Reading a minibinder's interface with a cupin domain

The target is a cupin type-2 domain-containing protein from Acidimicrobiia. Its binding site combines a short helical stretch, neighboring loops and beta strands, with acidic side chains set among aromatic ones.

Target sequence: MEARSHHPDRTYPHLAAGPDLTLIDVGPDFWATIDDRPELHTGRLVTSFEMNADWDVWEMHPKGDELILVTEGKVRFRLDDDATVAELVVEAPEYVIVPTGVWHTADAMGPARLVIITWGDGTTHRPR

The starting binder, 86 residues long: MSEYVELFANFFDKSDDRQAALAFKRLKRELDADDAIEVLARLIETNPRIQELLRAILEHAERRRDNLSDDERRIVDALRERLRGR

Computed backbone of the complex, before any changes:
């Protein structure tokens, strides 16, 4: 396959459990239909998007640590480990690791861009 | 009903695709098929971006029709009818 550049918002790499890497084309319905993609129930997905508003939910990944890299701007993350809620302001080019099982959410602090690497199987949400 | 219409009207933009997807899941969980159809039909009439998103979602659902519940099939059929000719 001939090498070429890819825009990270339109093509998400999937890092399979082995050495394989595949590219997933991202249309406007990607997130709405992601549960119908059984190949994404293993491995990690590298996602990228603009963040301009607070997240509306808490999210938890029960099967793997998540890396959230802020590539532009800054974001306030809230991590709830059932004992305390930690607040972390993460500014580009820094990242945070959200441990397995930790509920997390994010507040906008102006326009930002994120790259997130997630083991997504079993991901759950709760109202904020 | 108006709270769900307002919720969806506020969440469709490029940077909010993940949040929009979560709102669709919530809508399917919390509303019966008739109410879901009514809310989504009202959004289609007022928001071209939601119309385009729903066309893609409904086409995906139709390709997987055997995996849909009876209520989901009713929603797909009703909304595809409403989008016909648009």
């Amino acid at each position: 396959m001939e090498a070429r550049s890819h825009h990270p918002d339109r093509t998400y790499p999937h890092l399979a459990a082995g050495p394989d890497l595949t590219l997933i084309d991202v249309g406007p319905d990607f997130w709405a239909t992601i549960d119908d993609r059984p190949e994404l129930h293993t491995g990690r997905l590298v996602t990228s998007f603009e963040m301009n508003a607070d997240w509306d939910v808490w999210e938890m990944h029960p099967k793997g640590d998540e890396l959230i890299l802020v590539t532009e701007g800054k974001v306030r993350f809230r991590l709830d480990d059932d004992a305390t809620v930690a607040e972390l302001v993460v500014e580009a080019p820094e990242y945070v690791i959200v441990p397995t099982g930790v509920w997390h959410t994010a507040d906008a602090m102006g326009p930002a861009r994120l790259v997130i690497i997630t083991w997504g199987d079993g991901t759950t949400h709760r109202p904020r | 009903m108006s709270e769900y219409v307002e919720l969806f009207a506020n969440f469709f933009d490029k940077s909010d695709d993940r949040q929009a997807a979560l709102a669709f899941k919530r809508l399917k969980r919390e509303l019966d098929a008739d109410d879901a159809i009514e809310v989504l039909a009202r959004l289609i009439e007022t928001n071209p971006r939601i119309q385009e998103l729903l066309r893609a979602i409904l086409e995906h659902a139709e390709r997987r029709r055997d995996n849909l519940s009876d209520d989901e099939r009713r929603i797909v059929d009703a909304l595809r009818e409403r989008l016909r000719g648009r």

The binder's second helix faces target W31, A32, D35, F49, W55, D56, E59 and H125, while its fourth helix runs along target P28, D29, A32, T33 and D36. All structures and binding effects here are computational judgments, not measurements. Each step makes substitutions in the baseline, the best binder so far, and is compared with it.

Problem 1. What does L53E do to the strength of the complex?

Solution. It is predicted to weaken it. Binder L53, in the fourth helix, rests against target P28. The variant cannot be placed reliably, so its contacts are unknown, but a carboxylate plausibly suits neither the nonpolar proline ring nor the acidic target D29 next door. L53 stays.

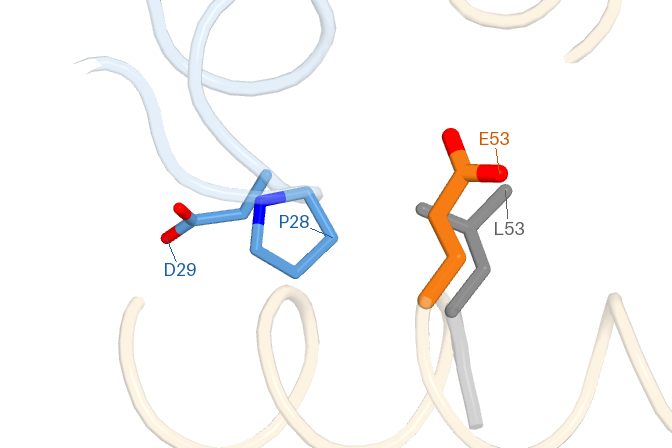
L53E beside target P28 and D29, with the old side chain gray, the new one orange and target residues blue. Dashes in these pictures mark polar contacts in a single prediction; a bond that most other predictions lack is treated as absent in the text.

Problem 2. Classify H60L as affinity-enhancing, affinity-reducing or neutral.

Solution. Affinity-reducing, by prediction. Binder H60, in the fourth helix, lies against target T33 and D36 and hydrogen-bonds to D36. Leucine cannot make that bond, which may be why no dependable binding arrangement emerges. H60 stays.

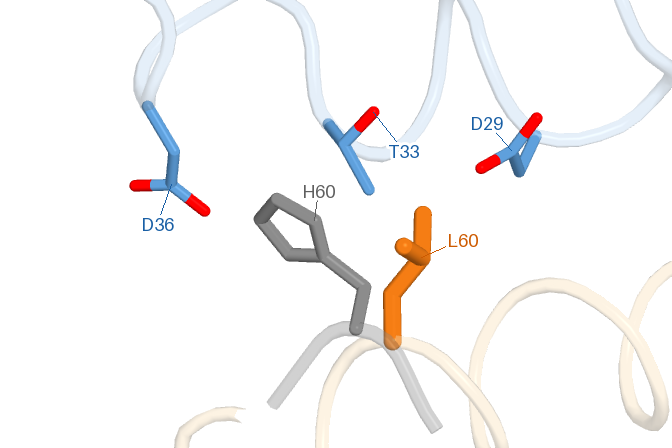
H60L with target D29, T33 and D36.

Problem 3. Would I regret ordering Q19V with L53Y, binding-wise?

Solution. Probably; predicted binding gets much worse, and the binder's placement becomes uncertain. Binder Q19, in the second helix, hydrogen-bonds to the backbone of target D56, which valine's side chain cannot do. Tyrosine may also be too bulky beside target P28. Either could be responsible, and neither is kept.

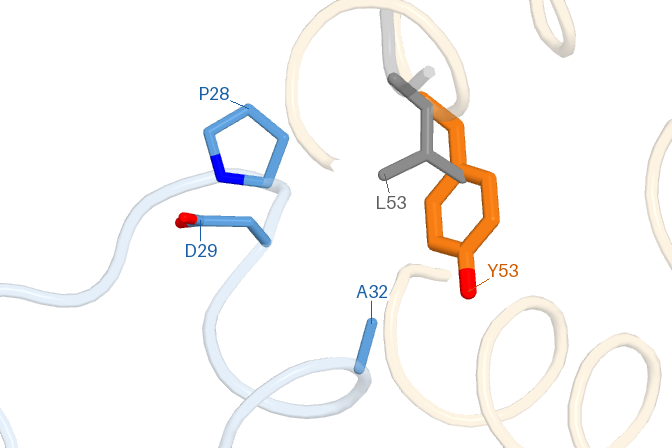
L53Y with target P28, D29 and A32.

Problem 4. Would R18K with Q19I hurt how this binder sticks?

Solution. Yes, it is predicted to hurt badly. Binder R18, in the second helix, lies against target W31, F49 and W55 and forms a salt bridge with E59. Lysine retains the charge but lacks the flat guanidinium group that suits aromatic rings, while isoleucine gives up Q19's hydrogen bond. There is no trustworthy model of this complex, and the two effects cannot be separated. The baseline stands.

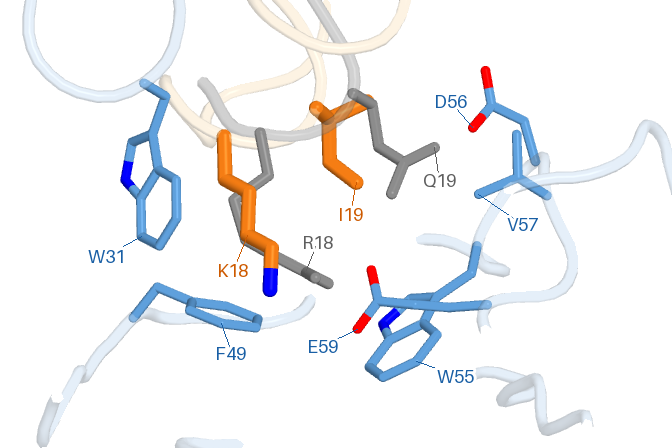
R18K and Q19I with target W31, F49, W55, D56, V57 and E59.

Problem 5. How does L53M change the strength of the complex?

Solution. It strengthens the modelled complex. Methionine only grazes target P28, where leucine made firmer contact, but binder D16 now meets target F49 and binder I57 meets target D29. A flexible, uncharged chain may let the helices settle more comfortably, which would also fit the setbacks with glutamate and tyrosine here. L53M enters the baseline.

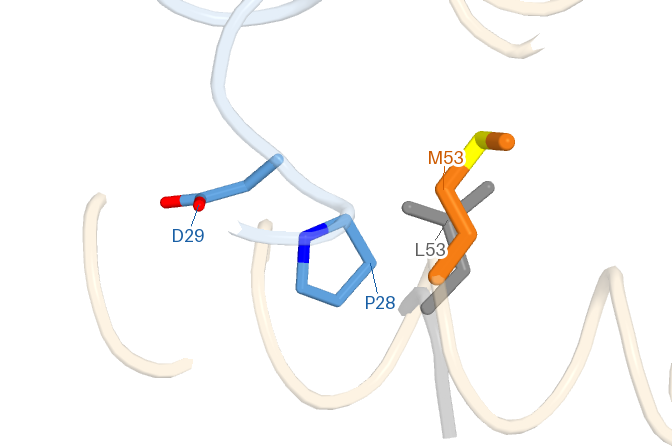
L53M with target P28 and D29.

Problem 6. Is F11P with Q19W affinity-enhancing, affinity-reducing or neutral?

Solution. Strongly affinity-reducing, as computed. In the baseline, binder F11 in the first helix touches target D56, while binder Q19 touches target W55 and bonds to the D56 backbone. Proline could disrupt the helix, and tryptophan could crowd the target loop, but the variant's position is too uncertain to tell. Both are dropped.

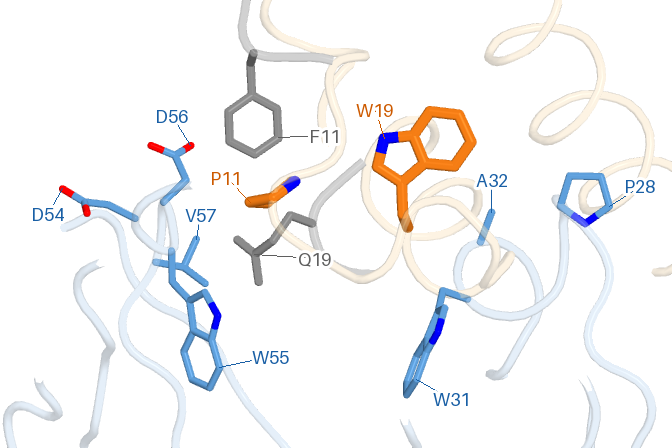
F11P and Q19W, laid onto the earlier design's pose, with target P28, W31, A32, D54, W55, D56 and V57.

Problem 7. Would I regret ordering A21G, A41T and A56G together?

Solution. Probably; binding is expected to worsen. With the methyl groups gone, binder position 21 only brushes target W31 and A32, and binder position 56 only brushes target D29. Position 41, in the third helix, has no lasting target contact either way.

Binder D17 and F24 pick up target P28 and A32, respectively. However, binder D16 leaves target F49, binder R26 loses its salt bridge to target D56, and binder H60 loses its bond to target D36. Two new glycines may also loosen the helices. The set is discarded.

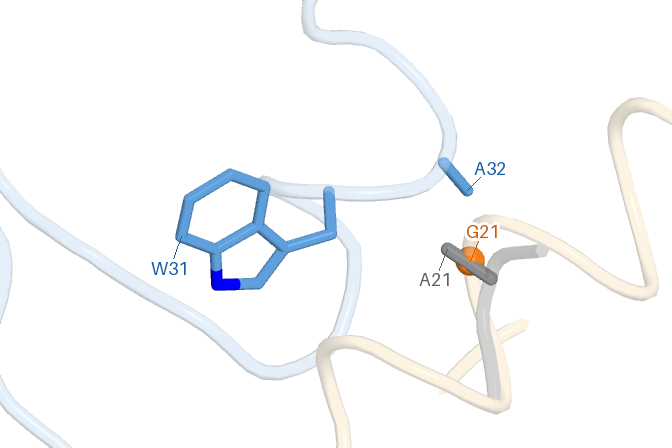
A21G with target W31 and A32.

Problem 8. Would Q19M, A21G, L22I and A41T together hurt binding?

Solution. No, they are predicted to help. Binder M19 trades the backbone hydrogen bond for contact with target V57, while still touching W55. Binder I22 keeps target H125 and also reaches target V57, so both side chains cover a nonpolar patch. G21 again makes scant contact and T41 no steady one. Binder F24 and K25 gain target A32, although the D16 contact and R26 salt bridge disappear.

A21G and A41T also appear in step 7, so the difference presumably lies in M19, I22 or retaining binder A56. All four substitutions are carried forward.

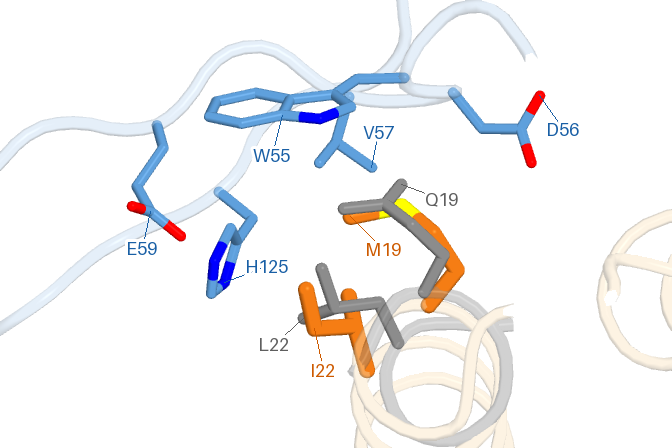
Q19M and L22I with target W55, D56, V57, E59 and H125.

Problem 9. What does R26Y do to the strength of the complex?

Solution. The computed complex weakens. Binder R26, in the second helix, just skims target P127. Tyrosine lies against target H125 and hydrogen-bonds to T124 and H125, including the latter's backbone. Meanwhile, binder R18 loses target W55 and binder I22 loses target V57, suggesting that new bonds at the edge come at the expense of central packing. R26 stays.

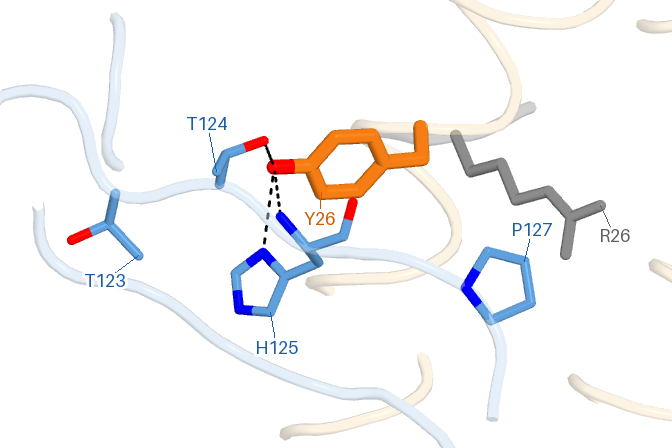
R26Y with target T123, T124, H125 and P127.

Problem 10. Classify D17E with R64L as affinity-enhancing, affinity-reducing or neutral.

Solution. The prediction is affinity-reducing. Binder D17, in the second helix, has only glancing contact with target P28 and W31, and the longer glutamate settles against P28. In the fourth helix, leucine still touches target D36 but cannot reproduce R64's salt bridge. The lost charge pair is a likely cause, though it is not tested alone. Neither substitution is kept.

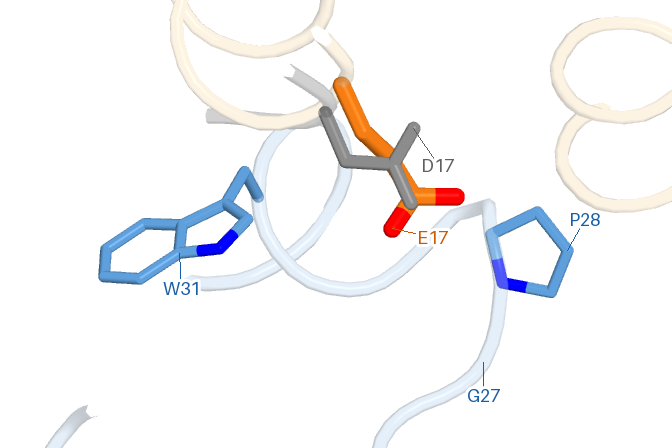
D17E with target G27, P28 and W31.

Problem 11. Is K25R with I57V something I'd regret ordering?

Solution. No, predicted binding improves. Binder R25 keeps lysine's contact with target A32 and salt bridge to D35, then adds contact with I34 and a hydrogen bond to the W31 backbone. Arginine's several hydrogen-bond donors can serve more partners at once. The smaller binder V57 holds target D29 but lets go of A32. Binder F11's contact with target D56 and binder H60's bond to target D36 also lapse. Arginine looks the likelier contributor, but the two are tested, and kept, together.

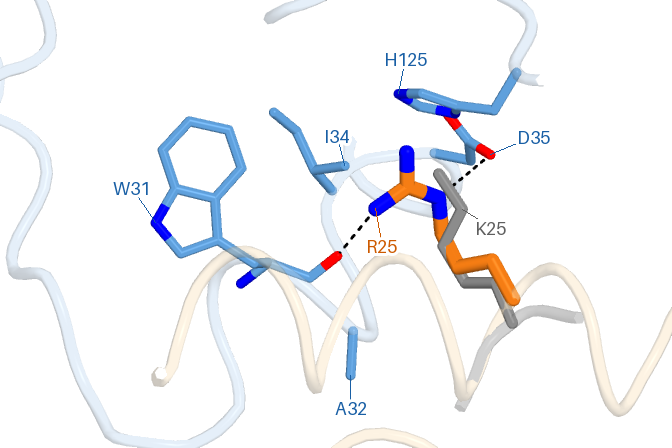
K25R with target W31, A32, I34, D35 and H125.

Problem 12. Would D17H, G21W, R25E and V57R together hurt how the binder sticks?

Solution. Yes, severely, according to the prediction, and no reliable placement is found. Glutamate replaces binder R25's salt bridge with a like charge facing target D35. Tryptophan may not fit where binder G21 skirts target W31 and A32. Histidine changes a marginal contact with W31, and arginine brings a long chain where binder V57 meets target D29. Repulsion and crowding are plausible, but no single cause is established. The baseline stands.

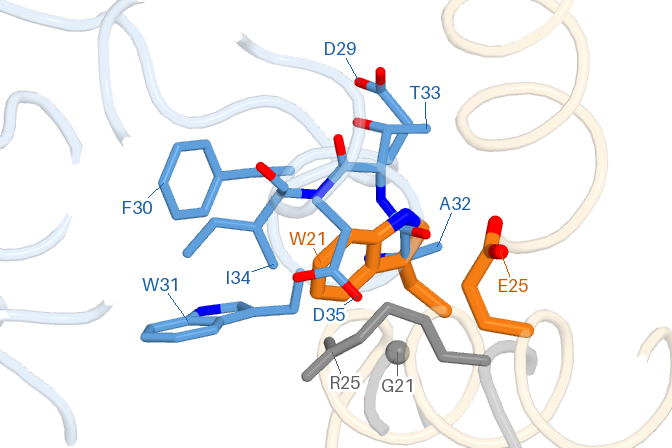
R25E and G21W, laid onto the earlier design's pose, with target D29 through D35.

Problem 13. What do A9I, A23L and L31A do to the strength of the complex?

Solution. They are predicted to strengthen it. These binder positions, in the first helix, second helix and a loop, make no steady target contact before or after. Binder H60 regains its bond to target D36, while binder M19 loses a contact with target D56. The contacts do not clearly explain the gain, which may come from packing within the binder. All three join the baseline.

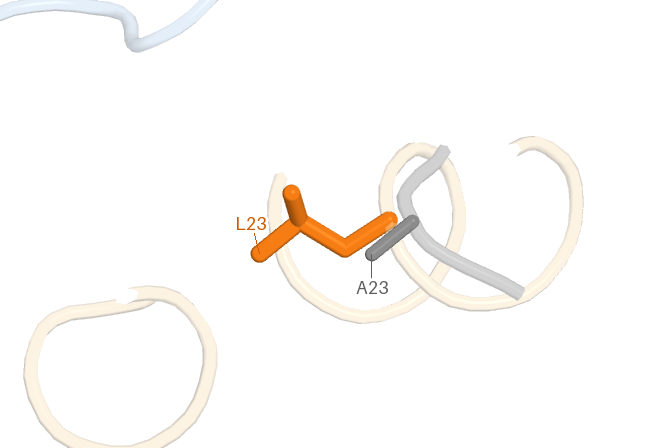
A23L, with no target residue close enough to be drawn.

Problem 14. Is F11Y affinity-enhancing, affinity-reducing or neutral?

Solution. Roughly neutral in the calculation. Binder F11 is back against target D56 in this baseline, and tyrosine makes the same contact. Its added hydroxyl appears to find no target partner. F11 stays.

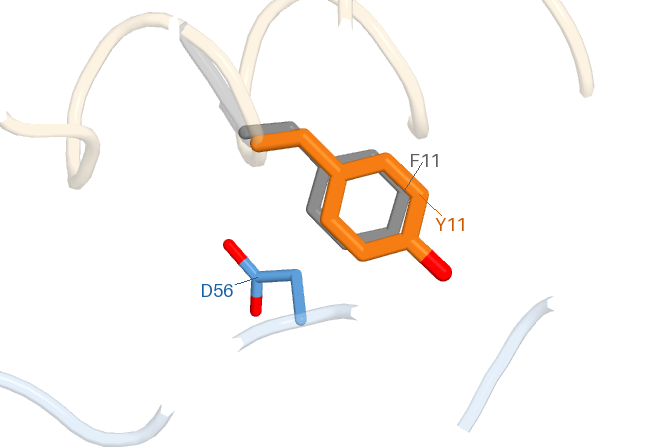
F11Y with target D56.

Problem 15. Would I regret ordering M19Q with V57I?

Solution. Probably; modelled binding gets worse. Both restore starting residues. Binder Q19 keeps target W55 and recovers its bond to the D56 backbone, but loses target V57. Binder I57 adds target A32 to its D29 contact, while binder R18 loses target W55. Packing around target W55 and V57 may matter more than the recovered bond, though position 57 of the binder could also contribute. Both reversals are dropped.

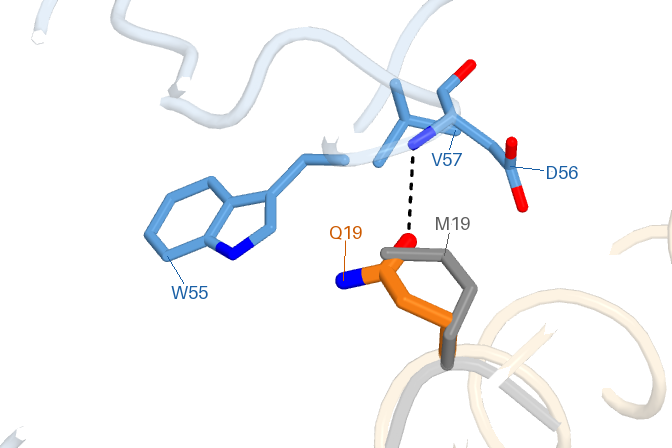
M19Q with target W55, D56 and V57.

Problem 16. Would R18K, R25Q and A56P together hurt binding?

Solution. Yes, a large loss is predicted. Binder K18 keeps target W31, F49 and the E59 salt bridge, but not W55. Binder Q25 only grazes target A32, giving up the D35 salt bridge, the W31 backbone bond and the I34 contact. Binder P56 keeps target D29 but loses P28, as does binder E52, perhaps because proline distorts the fourth helix. Any of the three could contribute, and none is kept.

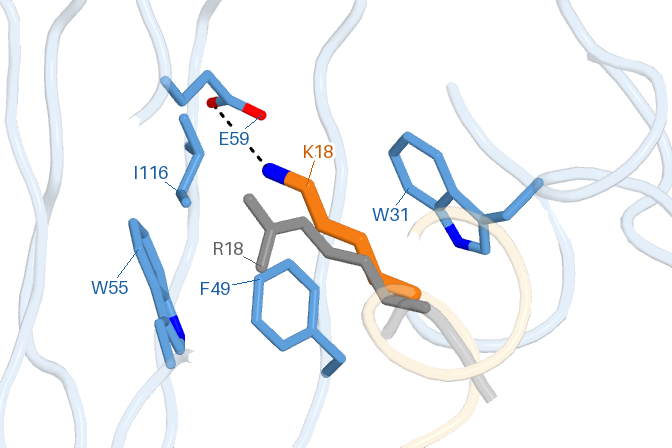
R18K with target W31, F49, W55, E59 and I116.

The best design is the baseline from step 13, carrying A9I, Q19M, A21G, L22I, A23L, K25R, L31A, A41T, L53M and I57V. It is predicted to bind far better than the start, and its interface is modelled with confidence.

Final sequence: MSEYVELFINFFDKSDDRMAGILFRRLKREADADDAIEVLTRLIETNPRIQEMLRAVLEHAERRRDNLSDDERRIVDALRERLRGR

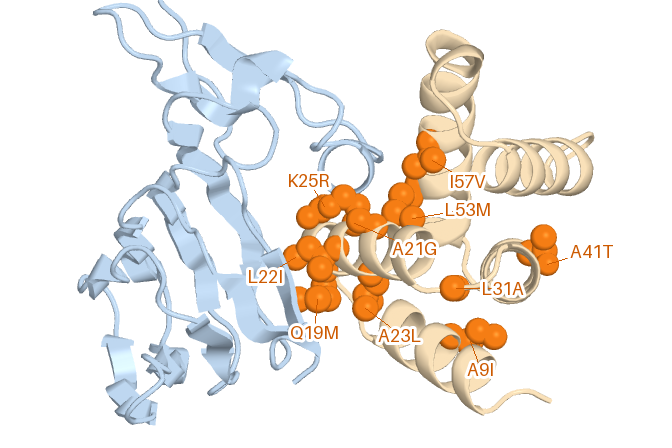
The whole final complex, with the target pale blue, the binder pale orange and side chains that differ from the start as orange spheres.

For this target, the predictions favor positive and hydrogen-bonding side chains facing its acids. Binder R18 pairs with target E59 amid W31, F49 and W55, binder R25 engages target D35 and the W31 backbone, and binder H60 and R64 share target D36. Between the charges, they favor moderate nonpolar residues: binder M19 and I22 over target W55, V57 and H125, and binder F24 against target A32. Along target P28 and D29, the favored binder has small A56 and V57 and a flexible M53. Binder position 11 accepts phenylalanine or tyrosine.

The predictions discourage glutamate at binder 53, leucine at 60 and tyrosine at 26, each tested alone. With less certainty, since these come from combined substitutions, they discourage replacing binder R18, R25 or R64, placing large aromatics at 19, 21 or 53, and putting proline in the contacting helices.